A minibinder for a bacterial FMN-binding domain-containing protein

The target is a bacterial FMN-binding domain-containing protein, or possibly one domain of it. Its binding site combines a largely hydrophobic N-terminal helix, loops bearing aromatic and aliphatic side chains, and a polar region rich in lysine and arginine.

Target sequence: MQKKIVFSLMAAICLTSTFSWAEVYISAEEAIKQIFPTHQEYKKERHILDHREFEVYSVSKNGELLGRAVVLDERGKIQPITFLVGIDAQGRVLDVYVLEFRDIFGSEIKRRSFLRQFSGKSLKDHIAVGRDIDAVTSATISSQAAASAVKEALRVSEELKKDF

The binder has 78 residues and meets this site with two helices.

Starting sequence: PSKEELEEMDAIFSRILKVLSAILNIVGNREQELKVKKDDGIITEEERELAAILDPIYTELADSFMVVYKMNQAVRAQ

The two are predicted to dock like this:
Amino acid sequence: MQKKIVFSLMAAICLTSTFSWAEVYISAEEAIKQIFPTHQEYKKERHILDHREFEVYSVSKNGELLGRAVVLDERGKIQPITFLVGIDAQGRVLDVYVLEFRDIFGSEIKRRSFLRQFSGKSLKDHIAVGRDIDAVTSATISSQAAASAVKEALRVSEELKKDF
Amino acid sequence: PSKEELEEMDAIFSRILKVLSAILNIVGNREQELKVKKDDGIITEEERELAAILDPIYTELADSFMVVYKMNQAVRAQ
């Protein structure tokens, strides 16, 4: 009896597993338009740092680098959250977007009022919930994920500056 | 399954999800404390070893939460 019920539930899980819980909020290309409104072109590349892969857009106008947009997943409470972090040529955050939210908790971090806290941050800053970043109420883990994503994106951007 | 059986399964899964969520918060908070210490350069070797243990534990708990969550959704869809 218990085995039959478990087997039936496992079959139902297989049927429901094709349904996506992910919510796509904005494309990387649209976010780049918002962060770099004067851009003429961007070049997408994949980079590996510390065994972690990152998708990076180098954004330019008239051959001049305006900055970079770093796309990365950070662990949410239950499922990953995809962030795009726009960084100027001097290594300061211009803005942050949530591109895709696969987690079932903490979607409130997509709010501009929360994400705007990261604008102007650099690796000189703590970029930590409870220090220089206020969490979204009842979304502490998701807020921490955003802070981690921003700090990691800044590290990637800094590493890429060394390559030039 | 009967209506009564489905309601019992929903109650059981909901209770499990509440417990897993609370444990995830506890483990996640400890991991965040250790991450801040690491970033500040004051993490001890013992604390670094704890962080390495907590990371896979968090992953297993989150995966378990997702399995039970999907089961509960299937129950509620009946």

All structures and binding effects described here are computed, and none is measured. Each step makes one substitution in the parent sequence, the best binder design up to that point.

The first step, Y69F, removes the hydroxyl from a helix 2 tyrosine that rests against the target's Trp21 and Ile104. Compared with the parent sequence, predicted binding is equivalent. Phe69 keeps both contacts, suggesting that the ring does the packing. Tyr69 stays.

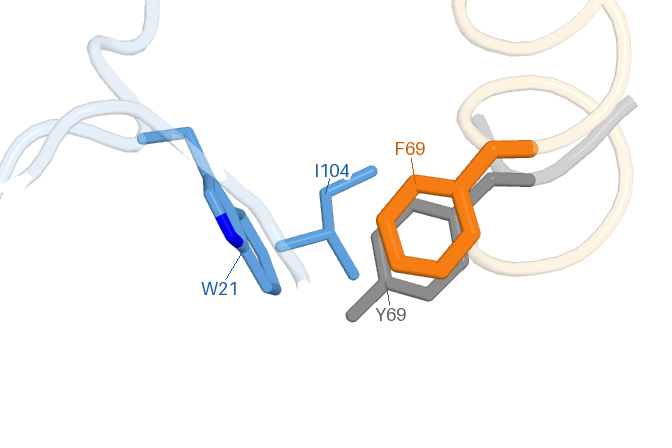
Y69F is shown with the old side chain in gray, the new one in orange, and target residues Trp21 and Ile104 in blue. Dashes in these pictures mark polar contacts in a single prediction; the text counts only contacts that most of the models share.

In helix 1, N25D replaces an asparagine hydrogen-bonded to the target's Lys77. With this substitution, predicted binding improves. Asp25 forms a salt bridge with the same lysine, and the gain probably comes from adding a complementary charge with little change in shape. N25D is carried forward.

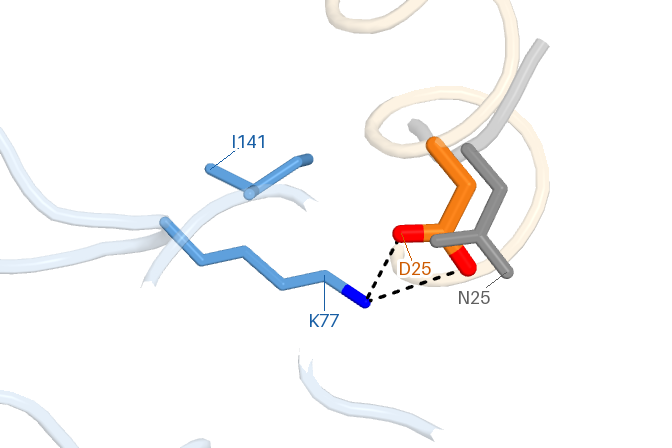
N25D is shown with target residues Lys77 and Ile141.

F65W enlarges a helix 2 ring that nestles among the target's Ile78, Ile104 and Phe105. Modelled engagement of the target wanes. Trp65 touches the same loop residues, so the contacts alone do not explain the loss, although the bulkier indole may fit them less well. Phe65 is retained.

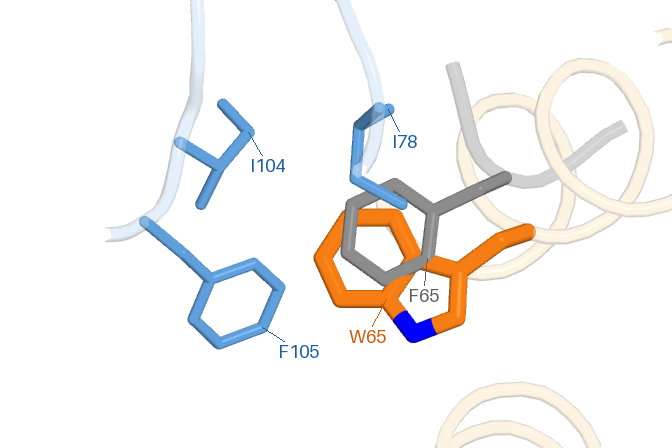
F65W appears among target residues Ile78, Ile104 and Phe105.

D55L puts leucine in place of a helix 2 aspartate that forms a salt bridge with the target's Arg75. This variant is expected to bind less tightly than the parent sequence. Leu55 only grazes the arginine. The cost may lie in leaving a sizeable hydrophobic group poorly buried beside a charge, and Asp55 stays.

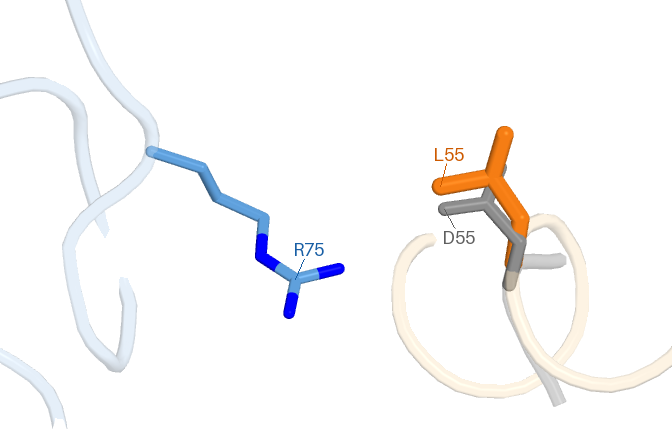
D55L is shown beside the target's Arg75.

K35L removes a helix 1 lysine that donates a hydrogen bond to the target's Ser148. Once it is introduced, the binder is predicted to be neither tighter nor weaker. Leu35 finds no lasting partner, which suggests that the hydrogen bond contributes little. The parent sequence keeps Lys35.

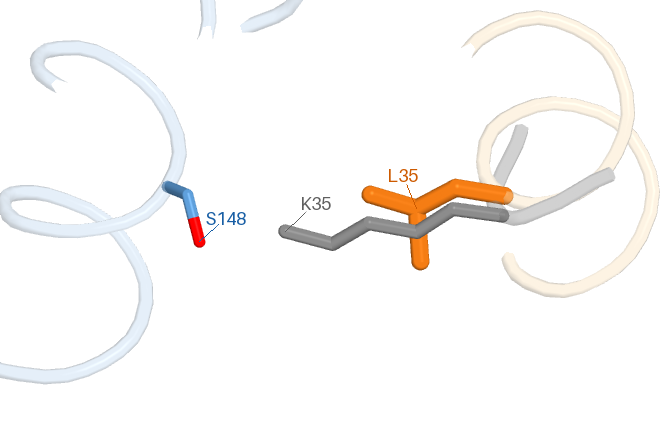
K35L is shown beside the target's Ser148.

Q73N shortens a helix 2 glutamine that touches the target's Trp21 in the starting model but has no persistent contact in the current parent sequence. Assessed by computation, the variant performs like its parent. Asn73 also lacks a stable contact, so there is probably little to gain or lose. Gln73 remains.

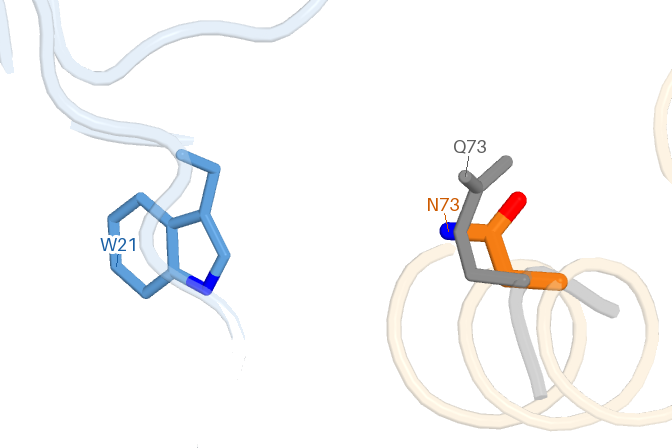
Q73N appears with the target's Trp21.

Q32Y places an aromatic ring in helix 1, where glutamine lies against the target's Gln144. Relative to the parent sequence, predicted binding is better. Tyr32 keeps that contact, packs against the target's Val129 and hydrogen-bonds to its backbone, while the binder's Asn29 gains a hydrogen bond to Gln144. Tyrosine seems to suit the position because it spans a target helix and a neighboring loop, offering both a flat surface and a polar tip. Q32Y joins N25D in the parent sequence.

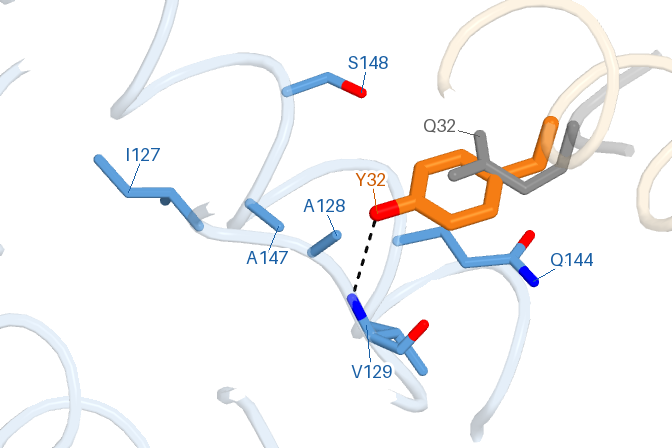
Q32Y is shown with target residues including Val129, Gln144 and Ser148.

Y58Q removes a helix 2 ring that lies along the target's Arg75 and Lys77 and hydrogen-bonds to the Lys77 backbone. Here predicted binding is essentially unaffected. Gln58 preserves the backbone bond, still touches Arg75 and adds a hydrogen bond to it, perhaps compensating for the lost ring. Elsewhere, packing grows at the binder's Leu24 and diminishes at its Met9 and Ala74. Tyr58 is kept.

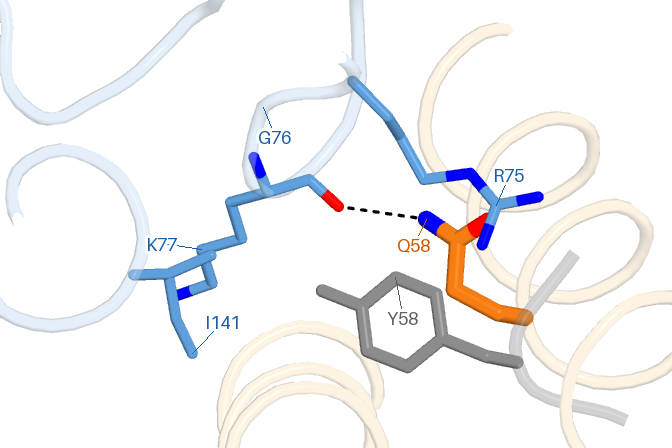
Y58Q appears with target residues Arg75, Gly76, Lys77 and Ile141.

D25P exchanges the aspartate paired with the target's Lys77 for proline. Computed engagement of the target weakens. Pro25 makes no lasting contact, and the binder's Met9, Ser21 and Lys35 lose their interactions with the target's Ile5, Lys77 and Glu74, respectively. Proline lacks both the charge and the backbone NH that supports a helix, so it may disturb helix 1 as well as remove the salt bridge. Asp25 stays.

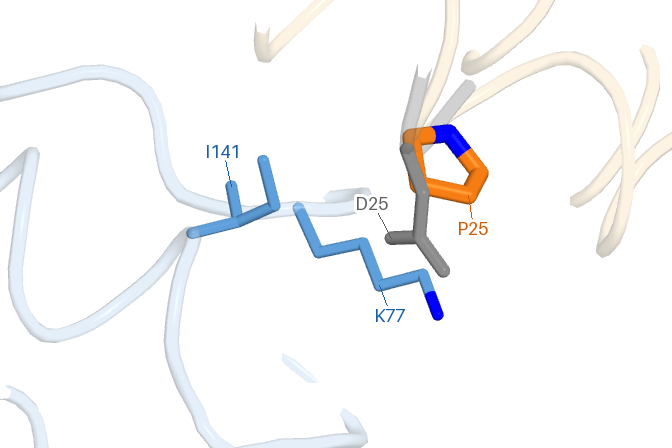
D25P is shown with target residues Lys77 and Ile141.

L24T puts a smaller, polar residue in helix 1, where leucine only brushes the target's Lys77 and Ile78. The variant is expected to bind about as well as the parent sequence. Thr24 settles against Lys77, while the binder's Tyr58 gains a hydrogen bond to the backbone of target Gly76 and its Ala74 reaches target Ile13. These additions evidently count for little, and Leu24 remains.

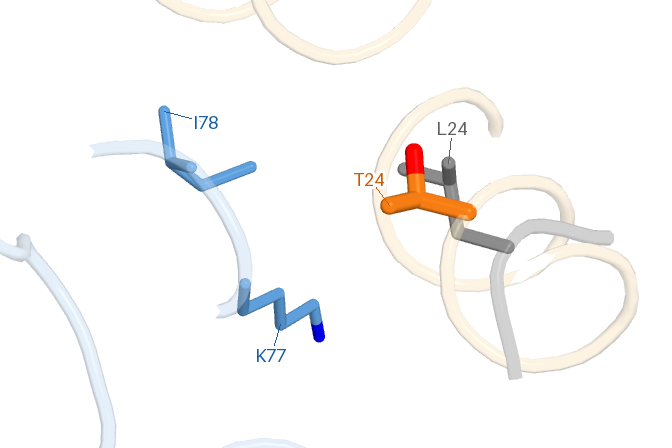
L24T appears beside target residues Lys77 and Ile78.

M71F replaces a helix 2 methionine that leans on Ile13 in the target's N-terminal helix. With phenylalanine in place, modelled binding becomes neither tighter nor weaker. The ring touches the target's Leu9 as well as Ile13. Elsewhere, the binder's Ser21 gains a backbone hydrogen bond with target Lys77, and its Lys35 loses the salt bridge to target Glu74. Gains and losses may cancel, and Met71 is retained.

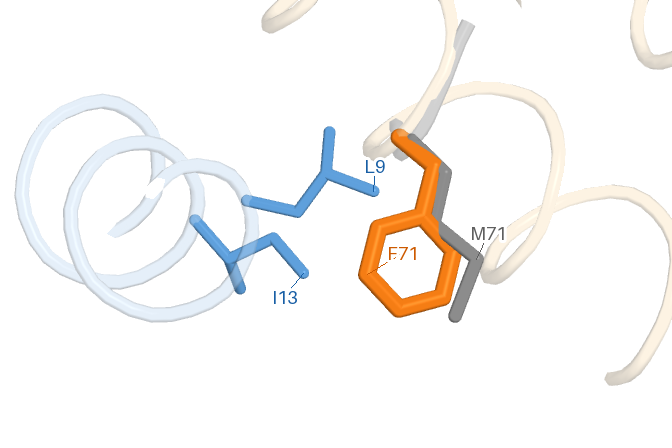
M71F is shown with target residues Leu9 and Ile13.

One helical turn along, A74F enlarges an alanine that meets the target's Ala12. In the computed assessment, this binder performs like the parent sequence. Phe74 covers the target's Ser8 and Ala12, and the binder's Lys70 and Met71 pick up contacts with target Thr16 and Leu9, respectively. The contacts do not explain why the extra packing brings no clear benefit. Ala74 stays.

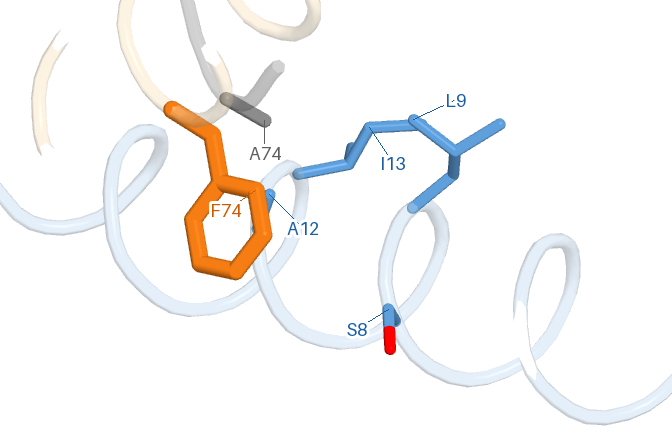
A74F appears with target residues Ser8, Leu9, Ala12 and Ile13.

D55P substitutes proline for the aspartate that pairs with the target's Arg75. Against the parent sequence, the predicted result is equivalent. Pro55 scarcely reaches the arginine, and the binder's Ser21 gains a backbone hydrogen bond with target Lys77. The salt bridge thus looks dispensable, and its loss alone is unlikely to explain D55L, although that step used a parent without Tyr32. Asp55 is kept.

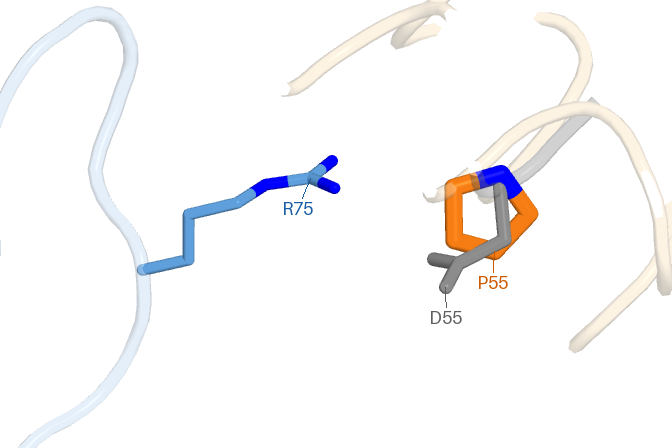
D55P is shown beside the target's Arg75.

K70V replaces a helix 2 lysine that lies against the target's Trp21. In this case, modelled binding is about the same. Val70 touches the target's Phe19 and Trp21, while the binder's Met9 parts from target Ile5. The positive charge appears unnecessary, but valine offers no clear advantage and Lys70 remains.

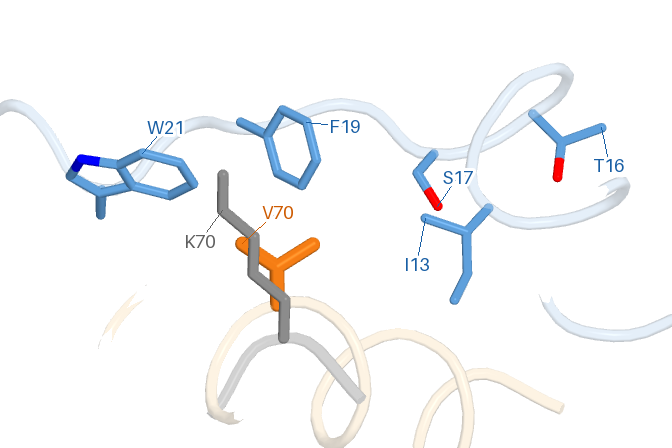
K70V appears with target residues including Thr16, Phe19 and Trp21.

K70F puts an aromatic ring in place of the same lysine beside the target's Trp21. Predicted engagement persists essentially unchanged. Phe70 holds no steady contact with the target, which together with K70V suggests that packing at this position matters little. The substitution is not adopted.

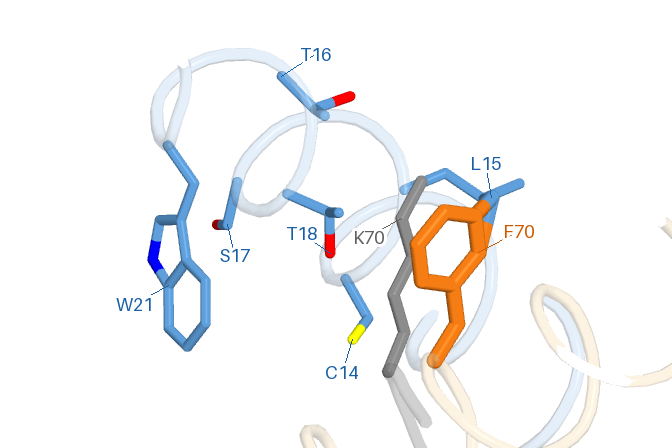
K70F is shown with target residues Cys14 through Thr18 and Trp21.

E31Y replaces a helix 1 glutamate that forms a salt bridge with the target's Arg75. By prediction, the variant should bind as well as the parent sequence. Tyr31 lies against the arginine, and the binder's Tyr32 leaves target Val129 to hydrogen-bond with the Arg75 backbone. The binder's Asn29 loses its bond to target Gln144, while its Leu24 closes on target Lys77 and Ile78. One arrangement seems to be traded for another of similar value, and Glu31 stays.

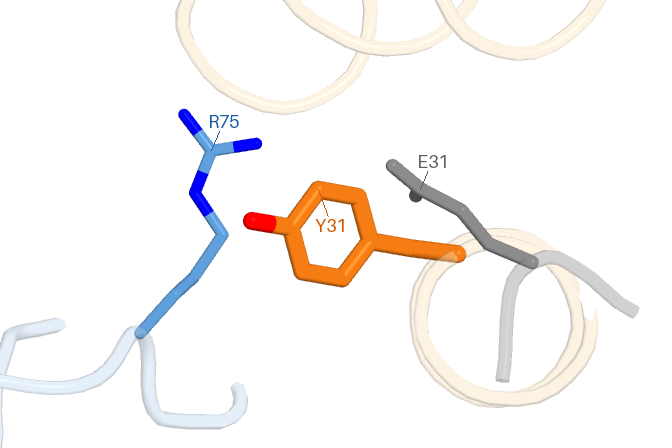
E31Y appears beside the target's Arg75.

D55S exchanges the aspartate facing the target's Arg75 for a small, neutral, polar residue. Assessed in the model, the binder matches the parent sequence. Ser55 has no persistent target contact, again suggesting that this salt bridge is optional and that the earlier penalty is particular to leucine or to its parent sequence. Asp55 is retained.

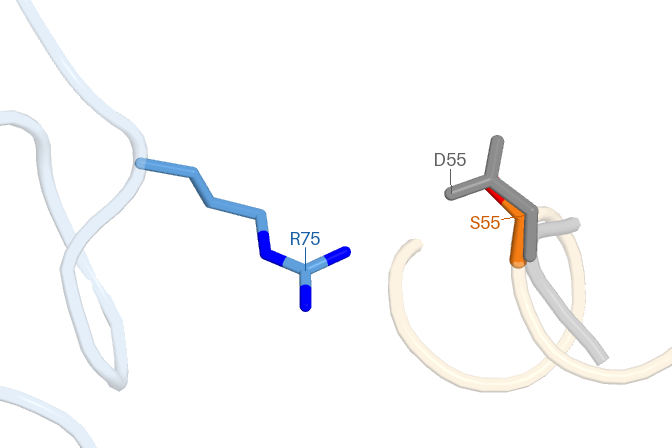
D55S is shown beside the target's Arg75.

The best design of the series is N25D+Q32Y. It is predicted to bind far better than the starting design, and its interface is modelled with confidence.

Final sequence: PSKEELEEMDAIFSRILKVLSAILDIVGNREYELKVKKDDGIITEEERELAAILDPIYTELADSFMVVYKMNQAVRAQ

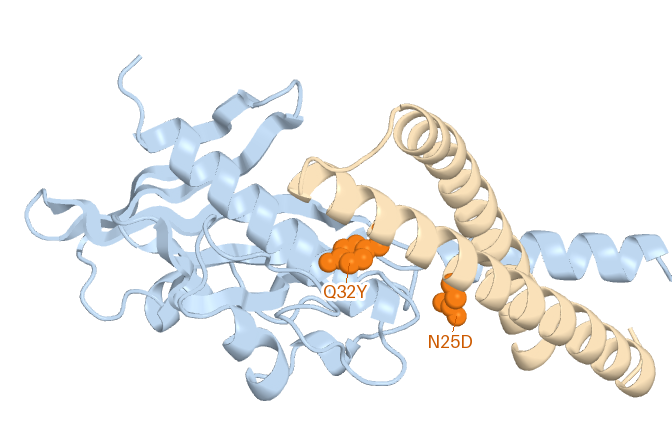
The final complex has the target in pale blue, the binder in pale orange, and the N25D+Q32Y side chains as orange spheres.

For this target, the predictions favor an acidic side chain at binder position 25 to pair with the target's Lys77, and a tyrosine at position 32 to span its Gln144 and Val129. On helix 2, they prefer phenylalanine at position 65 against the target's Ile78, Ile104 and Phe105. The binder's Met66 adds hydrophobic packing, and its Asp39 and Asp40 pair with basic target residues, but none of these is varied, so their importance is untested.

Binder positions 24, 31, 35, 58, 69, 70, 71, 73 and 74 tolerate the substitutions tried without clear gain, even where contacts increase, and position 55 accepts aspartate, serine or proline. The predictions argue against proline at 25, tryptophan at 65 and, at least in the background tested, leucine at 55.